Biochemist: The target is a VRR-NUC domain-containing protein from a marine sediment metagenome: MTRANPEFALQCAAAEFLSWALPDDIPYTHLPMGGKRDKATAGKLKAMGVNPGWPDFEILIPDGVTLRIEMKTEKGNLSKAQEAFHQRAKALGHPIYIARSVARVQEILEHHGITLKARVA

The starting design is a 73-residue minibinder: DEEKEYYVRAFSPIIKVMGDDFLDEAKENNLKEATRTMTIIVEDKGKIVEIVFHLVLKDGEYTMTMDVNVKPN

Co-folded model of the target and the binder:
Amino acid sequence: MTRANPEFALQCAAAEFLSWALPDDIPYTHLPMGGKRDKATAGKLKAMGVNPGWPDFEILIPDGVTLRIEMKTEKGNLSKAQEAFHQRAKALGHPIYIARSVARVQEILEHHGITLKARVA
Amino acid sequence: DEEKEYYVRAFSPIIKVMGDDFLDEAKENNLKEATRTMTIIVEDKGKIVEIVFHLVLKDGEYTMTMDVNVKPN
Repeated sequence: MTRANPEFALQCAAAEFLSWALPDDIPYTHLPMGGKRDKATAGKLKAMGVNPGWPDFEILIPDGVTLRIEMKTEKGNLSKAQEAFHQRAKALGHPIYIARSVARVQEILEHHGITLKARVA
Repeated sequence: DEEKEYYVRAFSPIIKVMGDDFLDEAKENNLKEATRTMTIIVEDKGKIVEIVFHLVLKDGEYTMTMDVNVKPN
């Protein structure tokens, strides 16, 4: 049986990990800018100014830094919109990460000195 | 145990991905047998919760068992 939507499963796993691991004073969110929508919903979001290519998660850490993490399966590639956003964000000095596992999300947070309430090993 | 079941349900999205990755790696490497031990450790409500996952592939069958330990911090 082929697994359905493995990237969505990975995003849910990352979201669950973040909900347990982040200190209470570190806010985060998933940015649901992609995904399937009916035509009415898609048109409303476009009219509201939703643009493609933004990463899955934003995490606000100390010293004014926002971490942005795009979840991808091991064989997954960035879309053209994601590539364009990543290039522009890096040119403007905003850190963008790609994570292919929950363990990698943990490593990114630890690299930035965030003390975690949950760990995977 | 209701407390242990709570944590198993809470981490089910992570558990799912762990199992899928394990099976994908075994398939990619043409392994008929494999084992892996993985751990989630979390501090919750003044307790340390440890969930140890034992992933086993043997004779084409996949099994996963979990040991949940809850300790005072």

How does it sit?

Structural biologist: Every structure and binding effect we discuss is computed, not measured. The binder's first helix lays Tyr6, Tyr7, Ala10 and Phe11 against target Trp20. Its Pro13, Ile14 and Val17 cover the target helix from Ala9 to Phe17, while its Asp20 and Asp24 form salt bridges with target Arg3. The binder's first strand pairs with target residues 117 to 121 and brings its own Val42 and Asp44 against Trp20.

Biochemist: The first step makes two binder replacements, Asn30Gly and Met38Ser. Asn30 is in a loop without steady target contact, and Met38 grazes target Ala121. Harmful or helpful?

Structural biologist: Helpful, the prediction says, so this becomes the current lead. Gly30 and Ser38 add no contacts, but binder Met18 now rests on target Val120. The binder may settle differently, though neither replacement can be credited alone.

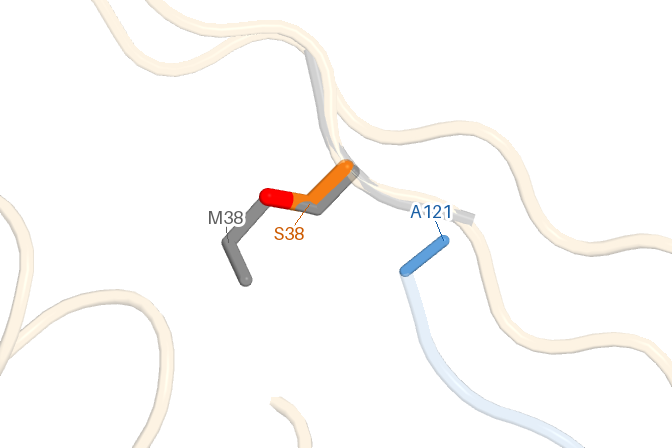
Met38Ser beside target Ala121, with the old side chain gray, the new one orange and the target blue. Each close-up shows one of several predicted models, with close polar atoms joined by dashes; only those that persist from model to model count as bonds in the text.

Biochemist: Next come Val17Thr and Ile40Lys. Val17 sits against target Ala9, Leu10 and Ala13, and Ile40 brushes target Arg119 and Val120. Which way does binding move?

Structural biologist: Sharply downward in the prediction, with no reliable pose. A hydroxyl may suit that nonpolar patch poorly, and lysine may be unwelcome near the positive Arg119.

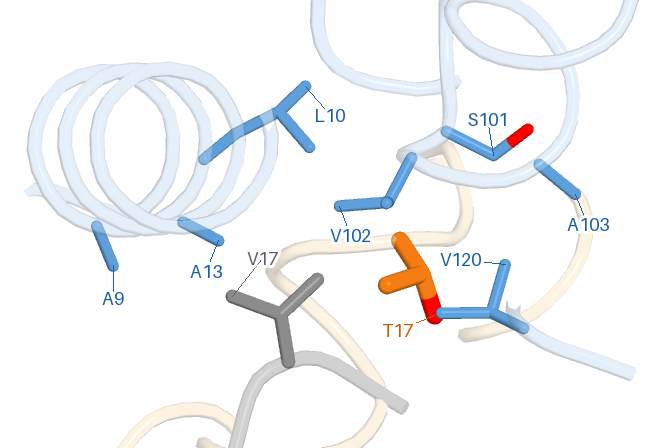
Val17Thr overlaid on the earlier pose, near target Ala9, Leu10 and Ala13.

Biochemist: Would Met18Pro with Asp20Glu raise or lower binding? Met18 touches target Val120, and Asp20 pairs with target Arg3.

Structural biologist: They are expected to lower it greatly, and no trustworthy complex emerges. Proline lacks the amide hydrogen a helix needs, making it my suspect, though the glutamate may contribute.

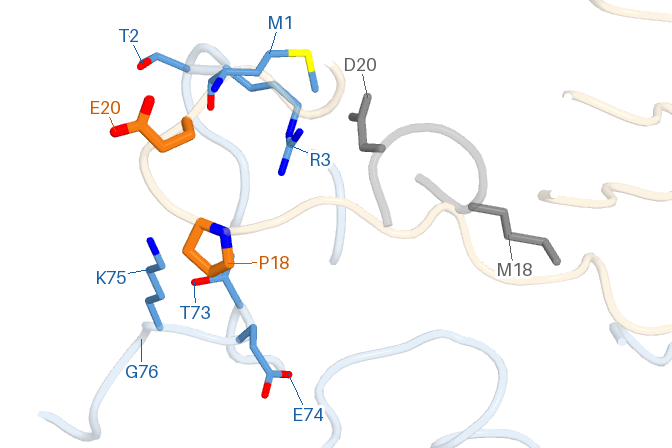
Asp20Glu and Met18Pro overlaid on the earlier pose, with target residues including Met1, Thr2 and Arg3.

Biochemist: How would Ala10Ser with Ile14Val change engagement? Ala10 meets target Trp20, and Ile14 meets target Ala13, Glu16 and Phe17.

Structural biologist: They severely weaken modelled engagement, leaving the binder's placement uncertain. Serine adds polarity and valine removes a carbon, both plausibly costly in a snug hydrophobic contact.

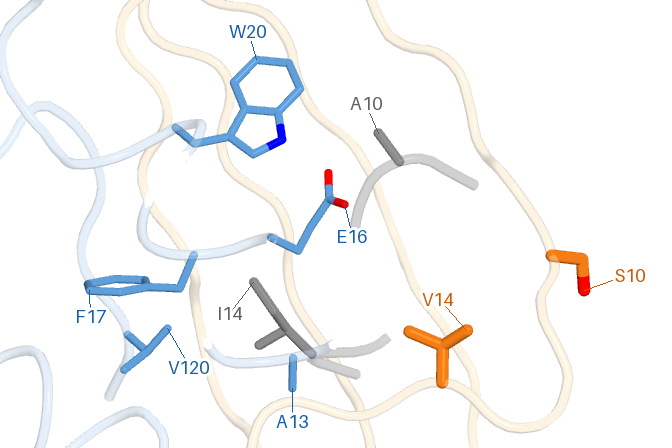
Ile14Val and Ala10Ser overlaid on the earlier pose, near target Ala13, Glu16, Phe17 and Trp20.

Biochemist: Val17Phe enlarges the residue on target Ala9, Leu10 and Ala13, and Leu23Ile alters one resting on target Met1. Does binding improve on the current lead?

Structural biologist: No, predicted binding declines. The new phenylalanine keeps target Leu10 and Ala13 but trades Ala9 for Ser101. Ile23 has no steady contact, and binder Met18 leaves target Val120. The ring may be too bulky to seat well.

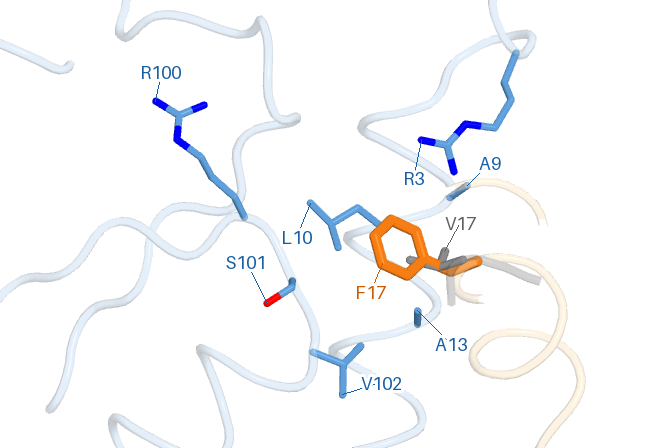
Val17Phe among target residues including Ala9, Leu10, Ala13 and Ser101.

Biochemist: What do you predict for Ser38Ala alone, where serine just reaches target Ala121?

Structural biologist: Probably weaker engagement. Alanine keeps that light touch, binder Pro13 gains contact with target Cys12, and binder Met18 loses target Val120. The local contact doesn't explain the decline, but serine may help position the strand.

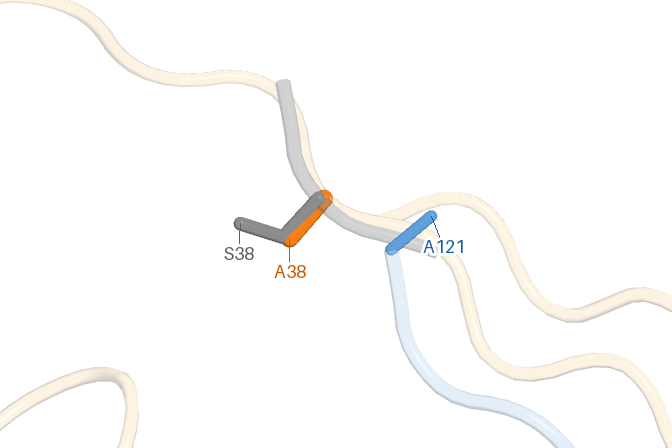
Ser38Ala beside target Ala121.

Biochemist: Now Ala10Ser comes with Ile14Thr, changing the residues on target Trp20 and on target Ala13, Glu16 and Phe17. Does that help or harm?

Structural biologist: It is predicted to do great harm, and gives no dependable pose. Burying hydroxyls is probably costly, but both position 14 variants include Ala10Ser, so I can't separate the effects.

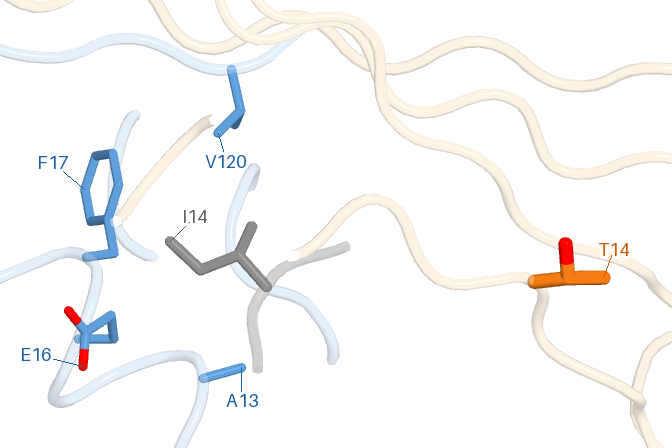
Ile14Thr overlaid on the earlier pose, near target Ala13, Glu16, Phe17 and Val120.

Biochemist: Lys27Glu and Ser38Glu replace residues that skim target Met1 and Ala121, respectively. In which direction does binding go?

Structural biologist: Downward, as computed. Glu27 has no steady partner, and Glu38 still skims Ala121. Binder Pro13 gains target Cys12, but binder Tyr7 and Met18 lose target Trp20 and Val120, which may outweigh that gain.

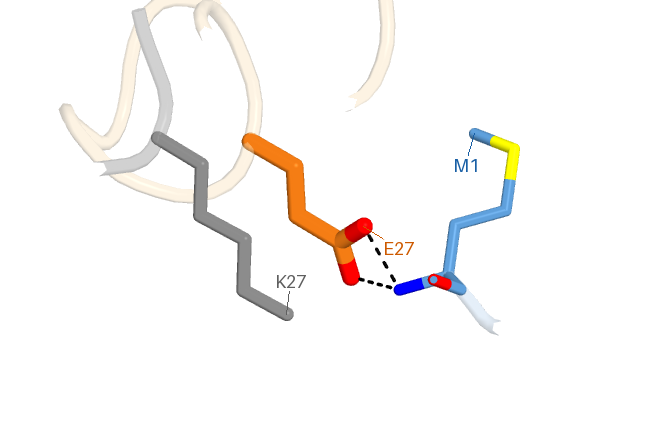
Lys27Glu with target Met1.

Biochemist: Would Asp24Asn with Asp44Asn raise or lower binding? Asp24 forms a salt bridge with target Arg3, and Asp44 leans on target Trp20.

Structural biologist: Neither, by prediction, so the current lead stays. Asn44 keeps Trp20, while binder Asn24 and Asp20 both let go of Arg3. Those salt bridges may be worth little, unless Asn44 compensates.

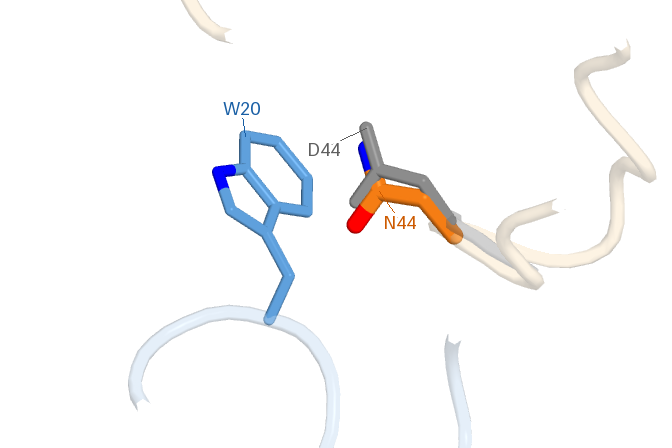
Asp44Asn beside target Trp20.

Biochemist: Binder Thr39 and Ile41 form backbone hydrogen bonds with target Ala121 and Arg119. What do Thr39Ile and Ile41Ser do to engagement?

Structural biologist: They weaken it drastically in the model, with no convincing placement. Backbone bonds don't directly explain that, but these side chains may support the fold that presents the strand.

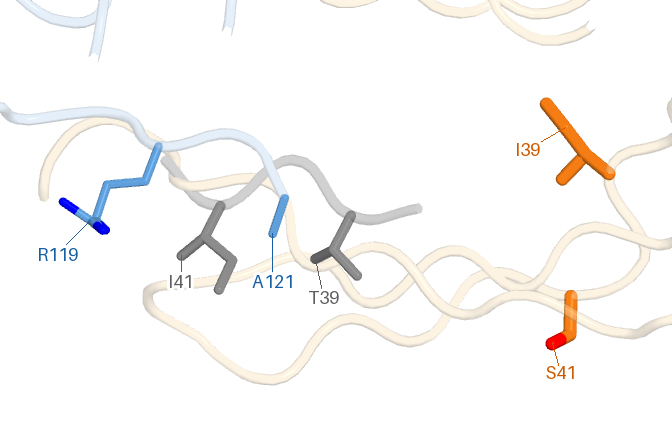
Thr39Ile and Ile41Ser overlaid on the earlier pose, beside target Arg119 and Ala121.

Biochemist: Take Met18Trp with Asn73Gln. Met18 lies on target Val120, and the terminal Asn73 has no lasting contact. Is binding better?

Structural biologist: Yes, predicted binding improves, and both replacements join the current lead. Trp18 stays on Val120, and Gln73 remains free. Binder Pro13 gains target Cys12, although binder Tyr7 leaves target Trp20 and binder Asp20 loses its salt bridge. The large ring plausibly buries more nonpolar surface, but it isn't tested alone.

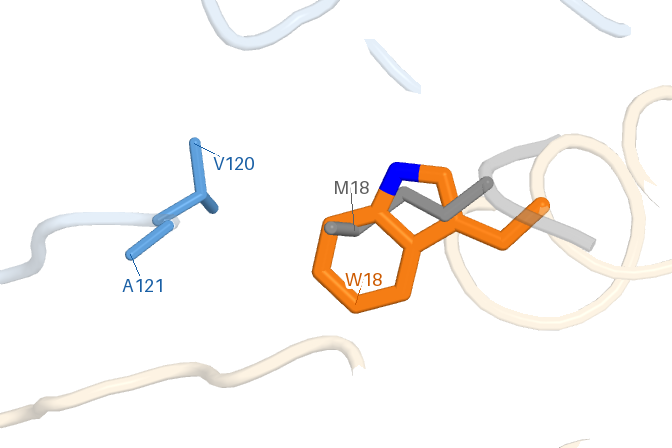
Met18Trp beside target Val120 and Ala121.

Biochemist: Predict the consequence of Pro13His, where proline lies against target Cys12 and Glu16.

Structural biologist: Stronger engagement is expected, making this the current lead. His13 touches target Cys12, Ala13 and Glu16, with a backbone hydrogen bond to Glu16. Binder Ser12 and Ile14 gain such bonds to Glu16 too, though Ile14 stops packing against it, and binder Ala10 gains one to target Trp20. Removing proline may let the helix sit better, while histidine adds surface.

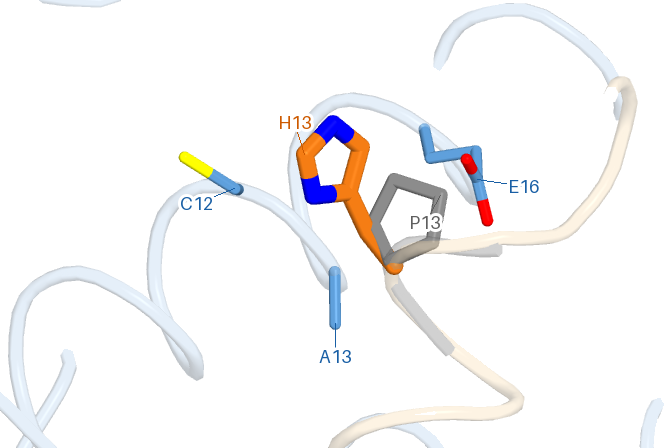
Pro13His with target Cys12, Ala13 and Glu16.

Biochemist: Are Val17Ile and Ile41Phe harmful or helpful together? Val17 covers target Ala9, Leu10 and Ala13, and Ile41 pairs with the backbone of target Arg119.

Structural biologist: Very harmful, the prediction suggests, and no credible pose remains. Both side chains grow, so crowding at the interface or within the binder is plausible.

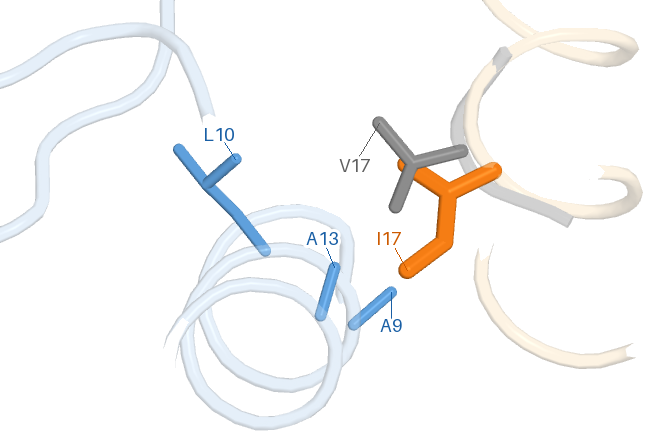
Val17Ile overlaid on the earlier pose, against target Ala9, Leu10 and Ala13.

Biochemist: Does binding shift with Arg9Gln and Asp44Glu? Arg9 grazes target Glu16, and Asp44 rests on target Trp20.

Structural biologist: Computed binding stays about level, and the current lead stands. Gln9 and Glu44 keep the same contacts, suggesting some tolerance at both positions.

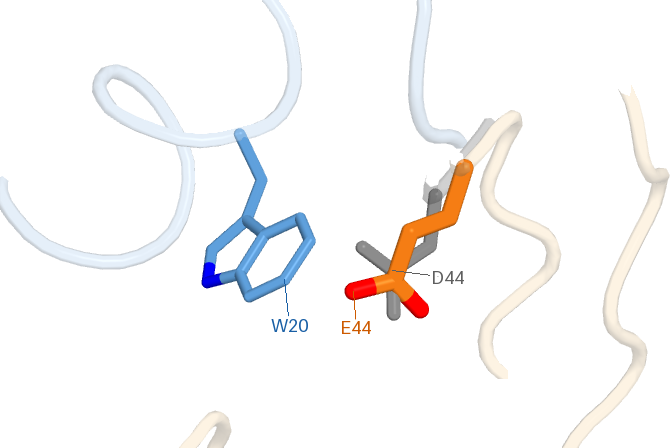
Asp44Glu beside target Trp20.

Biochemist: Would Phe11Leu with Thr39Val raise or lower binding? Phe11 meets target Trp20, and Thr39 bonds to the backbone of target Ala121.

Structural biologist: Lower it steeply, according to the model, which cannot place the binder reliably. Losing either the aromatic contact or the threonine hydroxyl could be responsible.

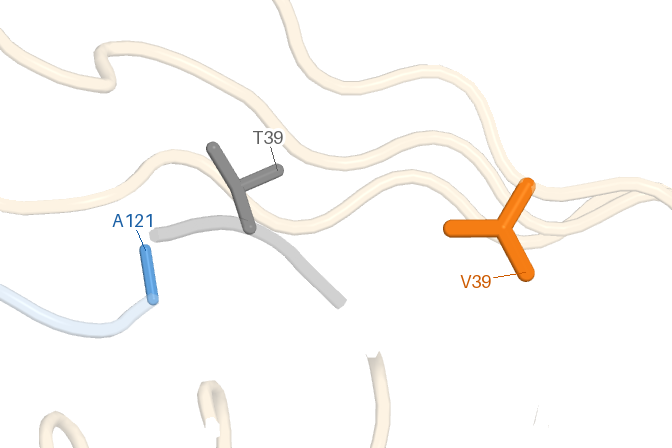
Thr39Val overlaid on the earlier pose, beside target Ala121.

Biochemist: How do His13Asn and Thr39Ile affect engagement? His13 spans target Cys12, Ala13 and Glu16, while Thr39 pairs with target Ala121.

Structural biologist: Predicted engagement is far weaker, with no settled pose. Asparagine may cover less surface, but every variant replacing Thr39 also fares badly, always alongside another replacement.

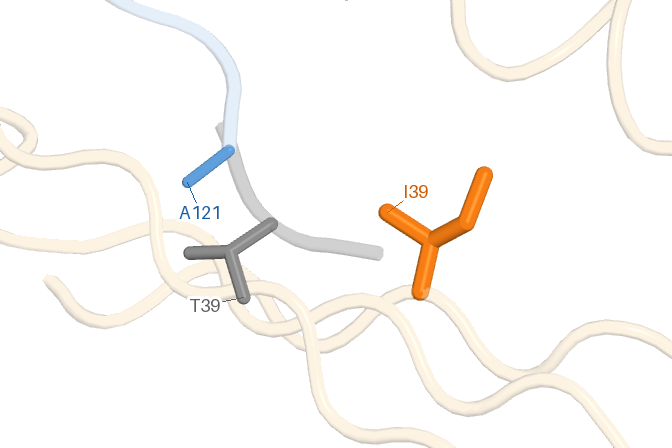
Thr39Ile overlaid on the earlier pose, beside target Ala121.

Biochemist: Which design is best overall?

Structural biologist: The one carrying Pro13His, Met18Trp, Asn30Gly, Met38Ser and Asn73Gln. It ranks far above the start, with a confidently predicted interface: DEEKEYYVRAFSHIIKVWGDDFLDEAKENGLKEATRTSTIIVEDKGKIVEIVFHLVLKDGEYTMTMDVNVKPQ

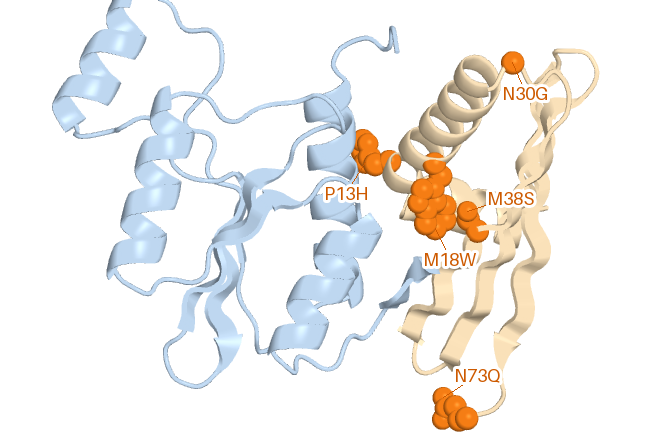
The final complex, with the target pale blue, the binder pale orange and side chains that differ from the start as orange spheres.

Biochemist: So what does this target want from a binder?

Structural biologist: The predictions favor a closely fitted, largely nonpolar helix face beside a paired strand. On the helix, that means small Ala10 and aromatic Phe11 against target Trp20, Ile14 and Val17 around target Ala13, and bulky Trp18 on target Val120. On the binder strand, it means keeping Thr39, Ile41 and Glu43 for backbone pairing and Val42 for packing. Single replacements support histidine over proline at binder position 13 and serine over alanine at 38, while the other preferences are less certain.

Charge at binder positions 9, 24 and 44 seems negotiable. The predictions discourage proline in the middle of the helix, polar groups at 10, 14 or 17, extra bulk at 17, and disturbing strand positions 39 to 41.